Designing a minibinder against a RelE/ParE family toxin

The target is a type II toxin-antitoxin system RelE/ParE family toxin from Roseobacter sp. AzwK-3b.

Target sequence: MSKTWRLTEKAEQSLYEIALWTFETFGPRQADAYEQDILVKLDDIASSIAHSQSCSILLGSDISEDVRFGRVGAHYLIYVELADSFVLLDVLHQSVDLPRRLAHVLGKTHI

Starting binder: QVLAESRKEFEERVLKIAEEYGLKPAHREKYELLAFIRALRKAPNGKIDLERAAREFERLVEKRRAKQ

Co-folded model of the target and the binder:
């Protein structure tokens, strides 16, 4: 069973910037391979076989268990699971202060 | 699955356009990658709108040529 999914505007912008930076820094082969890694991870999330964790383990129980993060390469994919879909909220580099950045990201999307 | 099929269909379309523009492989690969990412935002299940994605690819190509 495979979930549908979509990107927020922020997530699209983050992916675009990552792809451009990788291409300019490491060339076309590395950029293509990294993009493919990200796309494979998104497919794994959609198929419910991805390793991921609830953001609540970082931010406390006030955050829905459906808000999750998973790792691919040097980045975290931040997403929310819905009944038959998920929404990618952002893509964050692993070097960021993840709890602090998640609080910012989720403050705009939590209702 | 749907995402991989969309990516393959887009690559095939882009190769035909790139031949028409005479693009170097590195430029084709760059603009293909960037245009695909933009197409994903409105593509539930990763099934992109190929016409929109192809137009975005062409816009990136034309922008580069105008700078030459």
């Amino acid at each position: 069973m495979s979930k549908t999914w979509r990107l927020t505007e922020k997530a699209e912008q983050s992916l675009y910037e990552i792809a451009l930076w990788t291409f300019e820094t490491f060339g076309p082969r590395q950029a293509d391979a990294y993009e493919q890694d990200i796309l494979v991870k998104l497919d794994d999330i959609a198929s419910s076989i991805a390793h991921s964790q609830s953001c609540s383990i970082l931010l406390g129980s006030d955050i829905s268990e459906d808000v999750r993060f998973g790792r691919v390469g040097a980045h975290y994919l931040i997403y929310v699971e819905l009944a038959d879909s998920f929404v990618l909220l952002d893509v964050l580099h692993q070097s960021v202060d993840l709890p602090r950045r998640l609080a910012h990201v989720l403050g705009k999307t939590h209702i | 699955q749907v995402l991989a099929e969309s990516r393959k269909e887009f690559e095939e379309r882009v190769l035909k356009i790139a031949e028409e523009y005479g693009l170097k492989p590195a430029h084709r690969e760059k603009y293909e990658l960037l245009a695909f990412i933009r197409a994903l935002r409105k593509a539930p299940n990763g099934k992109i709108d190929l016409e929109r994605a192809a137009r975005e690819f062409e816009r990136l190509v034309e922008k580069r040529r105008a700078k030459q």

Every structure and outcome here is a computer prediction, and nothing has been measured at the bench.

Trial 1. We begin with Arg41Leu, in the binder's second helix. The arginine lies against the target's Glu9 and Glu12, forming a salt bridge with the latter. With leucine there, the design is far less likely to bind, by the model, and we keep the starting sequence. The variant cannot be placed reliably on the target. A plausible reason is that two acidic neighbours suit a long, positive side chain, and leucine offers neither the reach nor the charge.

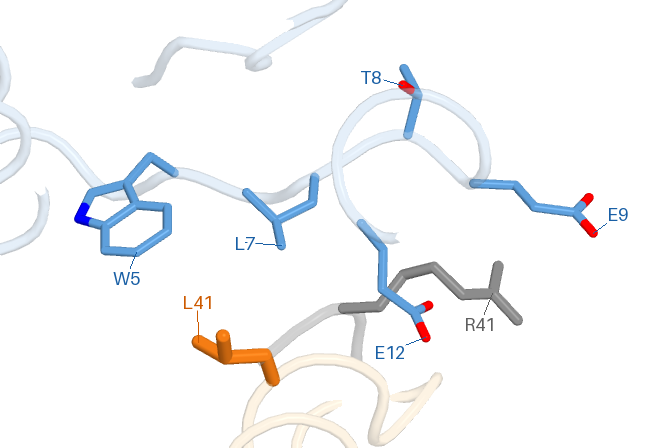
Arg41Leu laid onto the earlier pose, with the old side chain in gray, the new one in orange and target residues, including Glu9 and Glu12, in blue. Each close-up shows one of several predicted models, with close polar atoms joined by dashes; the description keeps to bonds found in a majority of the models.

Trial 2. On the same helix, Leu34Ile changes a residue that rests on the target's Tyr16 and Leu20. The modelled interface deteriorates sharply, so leucine stays. There is no dependable pose to inspect, but the two residues are isomers, which points to shape. Isoleucine branches right beside the backbone and may fit this hydrophobic patch poorly.

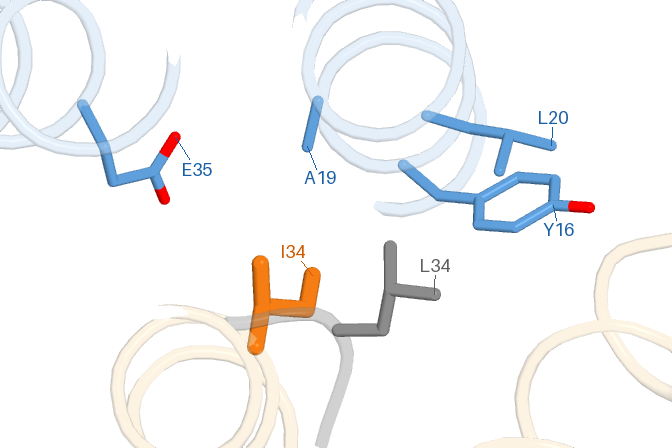
Leu34Ile, with the target's Tyr16, Ala19, Leu20 and Glu35.

Trial 3. Ile37Leu makes the opposite swap a turn further along, where the binder's isoleucine meets Leu15, Tyr16 and Glu35 of the target. This variant is predicted to bind more weakly and is set aside. Its placement is uncertain too. Moving the branch outward may put bulk where the target has little room for it.

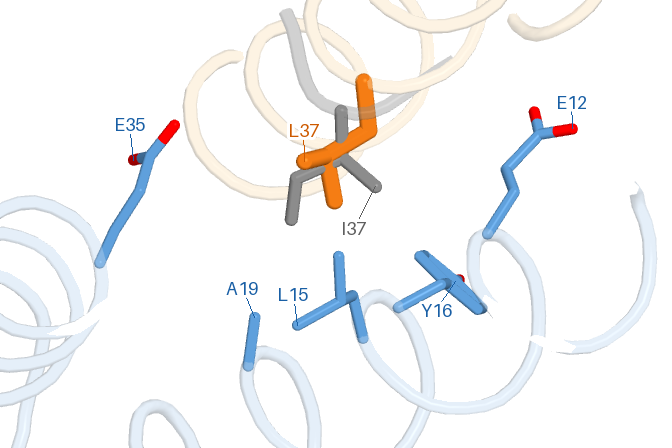
Ile37Leu, shown with target residues including Leu15, Tyr16 and Glu35.

Trial 4. Phe36Tyr adds a hydroxyl to a binder ring that leans on the target's Leu39. Predicted binding is essentially unchanged, and the running best keeps its phenylalanine. The tyrosine only grazes Leu39. The position seems to tolerate a second kind of aromatic ring while getting nothing from the hydroxyl.

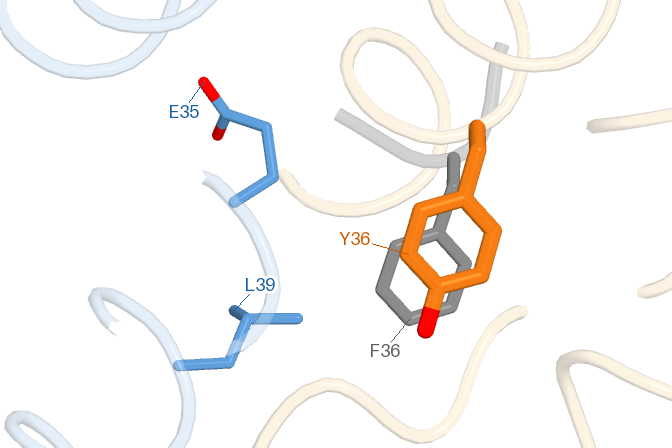
Phe36Tyr beside Glu35 and Leu39 of the target.

Trial 5. With Arg41Tyr we return to the binder arginine that faces the target's Glu9 and Glu12. The model makes binding much less likely, and we drop the edit. No trustworthy arrangement of the complex emerges. Tyrosine is large and can form hydrogen bonds, but like leucine it is uncharged, so both results suggest that this spot needs arginine's charge or its flexible reach.

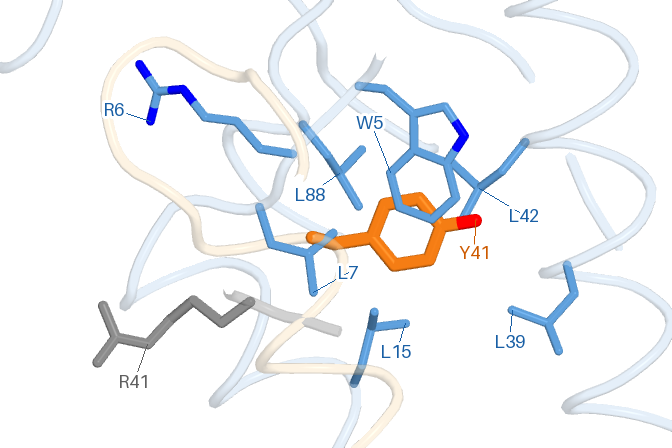
Arg41Tyr superimposed on the earlier pose, with target residues including Trp5, Leu7, Leu15 and Leu39.

Trial 6. Here Glu29Trp and Arg38Lys come together in the second helix. The glutamate touches the target's Pro28, and the arginine lies along its Tyr16. The pair is predicted to weaken binding, and neither edit is kept. The pose is too uncertain to give new contacts. Tryptophan may be too bulky, or lysine may miss the flat group that arginine can lay against a ring, but we cannot separate the two effects.

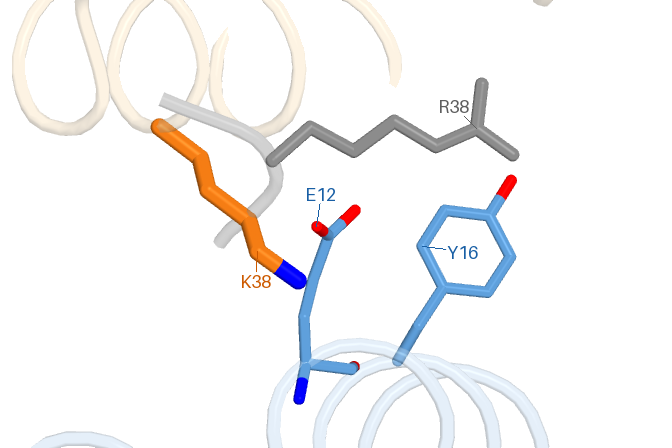
Arg38Lys, one of the two edits, laid onto the earlier pose near the target's Glu12 and Tyr16.

Trial 7. We pair Leu40Val, in the second helix, with Asn45Ser, in the loop after it. Leu40 brushes the target's Trp5, Leu7 and Leu39, while Asn45 sits against the target's Thr4 and hydrogen-bonds to its backbone. The modelled interface gets much worse, leaving the running best as it was. The model finds no convincing placement. Both replacements are shorter, so either could fall short of the target's N-terminal strand.

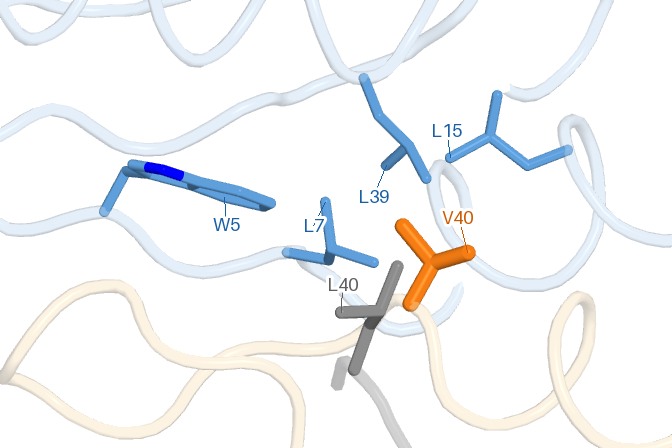
Leu40Val, one edit of the pair, with the target's Trp5, Leu7, Leu15 and Leu39.

Trial 8. Ile37Val trims one carbon from the binder side chain that contacts the target's Leu15, Tyr16 and Glu35. This design is more likely to bind, by the model, and becomes the running best. Valine holds on to Leu15 and Tyr16 and gives up Glu35. Elsewhere, the binder's Leu3 gains packing with the target's Leu42 and a backbone hydrogen bond to its Asp43. The binder's Arg7 reaches the target's Leu39, although Asn45 loses its packing with the target's Thr4. Taken with the leucine result, this suggests a tight site where a compact residue lets the binder settle more closely.

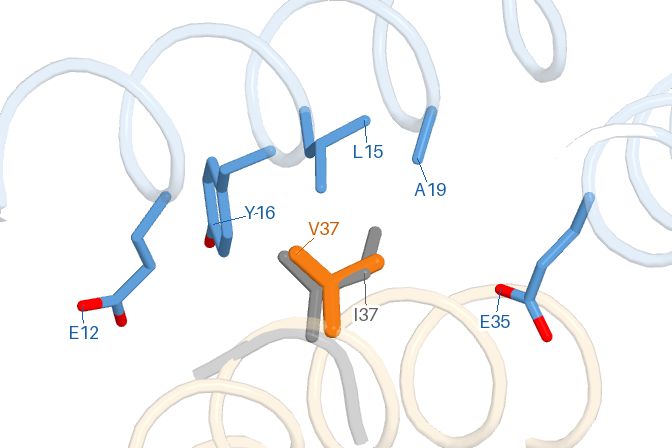
Ile37Val amid target residues including Leu15, Tyr16, Ala19 and Glu35.

Trial 9. Building on Val37, we try Leu33Ala. This binder leucine nestles among the target's Ala19, Phe23, Ala31 and Glu35. Predicted binding falls steeply, so we retain it. The alanine variant has no well-defined position on the target. A lone methyl group probably leaves the space between these residues empty.

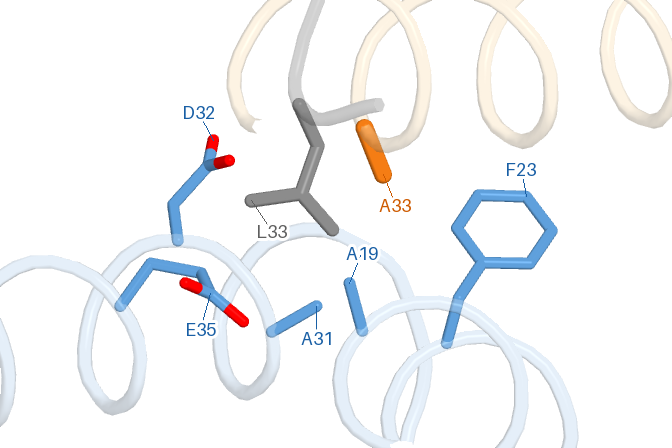
Leu33Ala, with the target's Ala19, Phe23, Ala31, Asp32 and Glu35.

Trial 10. Ala26Glu and Arg64Asp both make the binder more negative. Ala26, in the second helix, just skims the target's Phe23, and Arg64, in the third, makes no lasting contact with the target. The modelled interface improves, and both edits join the running best. Glu26 still only skims Phe23 and Asp64 stays out of contact, while the binder's Leu40 now rests on the target's Leu7. The edited residues' contacts do not explain the gain, and neither edit can be credited separately.

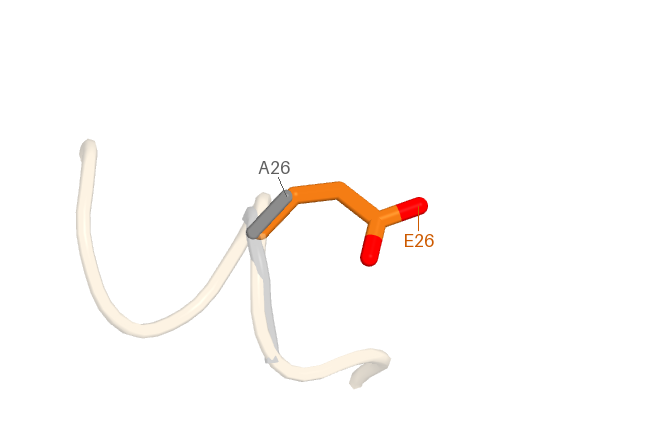
Ala26Glu, with no target residue near enough to be drawn.

Trial 11. Glu12Gln neutralizes the binder's own Glu12, a first-helix residue with no stable contact to the target. The design is predicted to bind more tightly, and we carry the edit forward. The glutamine stays clear of the target as well, so the contacts offer no explanation. Less repulsion from the acidic target surface is conceivable, but the previous trial gained while adding negative charge, so net charge is no simple guide.

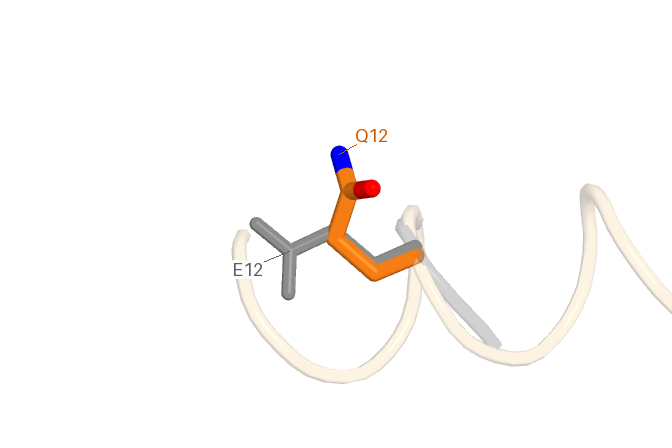
Glu12Gln on the binder, with no target residue within drawing range.

Trial 12. Phe36Arg puts a positive charge in place of the binder ring that lies on the target's Leu39. The model now finds binding far less likely, and phenylalanine remains. Arg36 does form a salt bridge with the target's Asp32. The binder's Lys30, Arg38 and Asn45 also pick up contacts with the target's Glu24, Gln13 and Thr4, respectively. But the Leu39 contact at position 36 is gone, and the binder's Leu3 loses the target's Trp5, Leu42 and Asp43. The new interactions apparently cannot make up for that lost anchoring. Since tyrosine was tolerated, an aromatic ring may be what matters here.

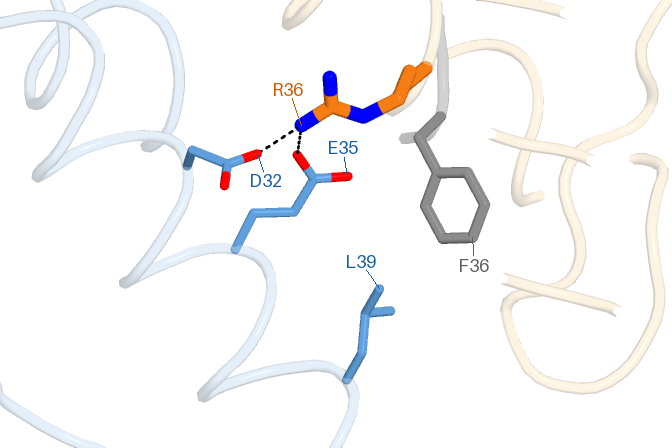
Phe36Arg near the target's Asp32, Glu35 and Leu39.

Trial 13. Pro44Leu lies in the binder loop after the second helix, where the proline has no persistent contact with the target. The variant is predicted to bind much more weakly and is not adopted. Its pose is unresolved, and no lost proline contact accounts for the result. Proline restricts the backbone, so it may hold this loop in a shape that suits the target's strand around Trp5.

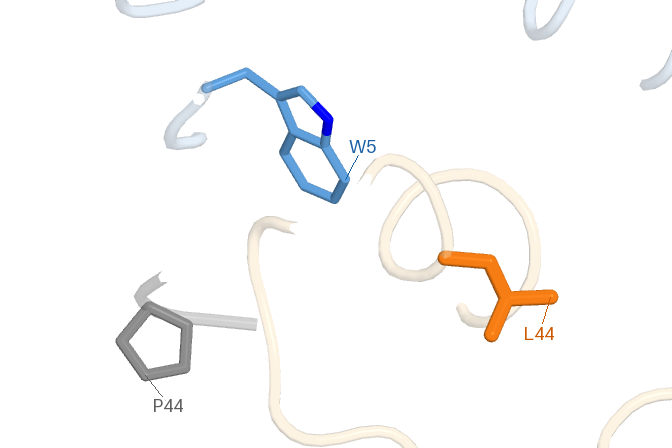
Pro44Leu overlaid on the earlier pose, near the target's Trp5.

Trial 14. We combine Leu3Ile, in the first helix, with Lys47Val, in the loop. Leu3 fits against the target's Trp5, Leu39, Leu42 and Asp43, with a backbone hydrogen bond to the last, while Lys47 lightly touches Trp5. The modelled interface deteriorates greatly, and both edits are discarded. Ile3 keeps only Leu39, and Val47 has no regular partner. The binder's Ala4, Arg7 and Leu40 also lose contacts, although Lys30 pairs with the target's Glu24 and Asn45 engages its Thr4 and Trp5. A poor fit of isoleucine could have dislodged the first helix, but the loop edit may share the blame.

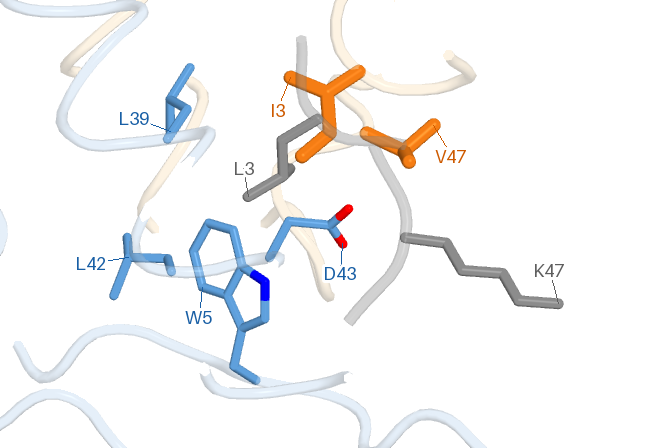
Leu3Ile and Lys47Val, with the target's Trp5, Leu39, Leu42 and Asp43.

Trial 15. Phe36Arg and Pro44Leu now appear together, replacing the binder's ring on the target's Leu39 and its non-contacting loop proline. Binding is again far less likely by the model, so the running best stands. The complex has no reliable geometry. Each edit caused a large predicted loss alone, and nothing suggests that one compensates for the other.

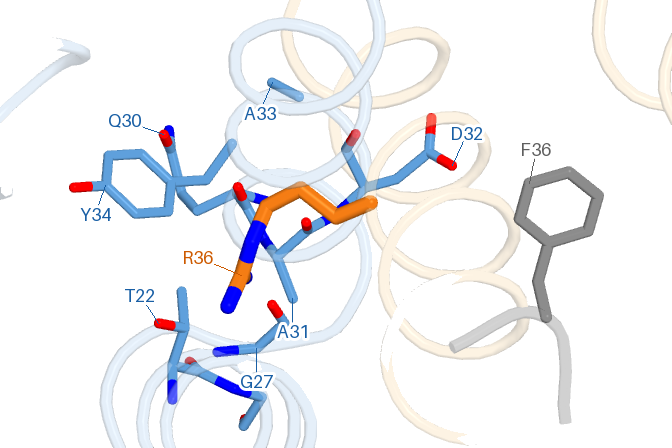
Phe36Arg from the double variant, laid onto the earlier pose, with target residues including Phe23, Ala31 and Asp32.

Trial 16. Pro44Leu is paired with Lys63Glu, in the binder's third helix. Neither original residue keeps contact with the target. Predicted binding is much weaker, and we take neither edit. The model again leaves the placement in doubt. Losing the proline could be enough to explain this, so we learn little about Lys63Glu itself.

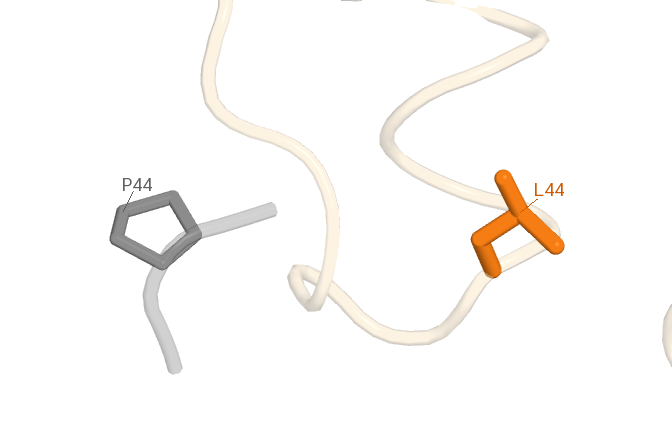
Pro44Leu from this pair, set onto the earlier pose, with no target residue close enough to show.

The best design overall is the one from trial 11, carrying Glu12Gln, Ala26Glu, Ile37Val and Arg64Asp. It is far more likely to bind than the start, by the model, and its interface is predicted with confidence.

Final binder: QVLAESRKEFEQRVLKIAEEYGLKPEHREKYELLAFVRALRKAPNGKIDLERAAREFERLVEKDRAKQ

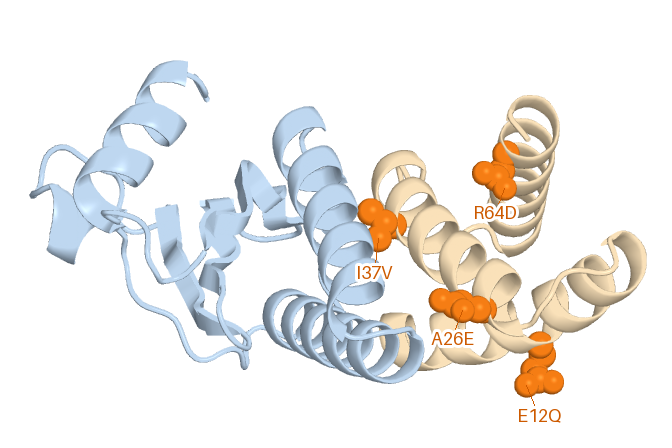
The whole final complex, with the target in pale blue, the binder in pale orange and the side chains that differ from the start as orange spheres.

So what does this target want? The predictions favor a hydrophobic face on the binder's second helix. Leucines at 33 and 34 cover the target's surface around Tyr16, Ala19, Leu20, Phe23 and Ala31, and a compact valine at 37 sits on its Leu15 and Tyr16. An aromatic ring at 36 faces the target's Leu39, and the binder's Leu40 reaches Trp5, Leu7 and Leu39.

At the binder's N-terminus, the predictions favor keeping Leu3 against the target's Trp5, Leu39 and Leu42, with the surrounding backbone hydrogen-bonded to its Asp43. Arginines meet the target's acidic residues: in the final model Arg7 forms salt bridges with Asp32 and Glu35, Arg38 forms one with Glu12, and Arg41 lies against Glu9 and Glu12. They also favor keeping the binder's Pro44, in the loop whose Ala43, Gly46 and Ile48 meet the target's Trp5.

The changes to avoid, by the model, are shrinking Leu33 to alanine, shifting the side-chain branch at 34 or 37, putting leucine or tyrosine at 41, replacing the loop proline with leucine, and trading the ring at 36 for a salt bridge.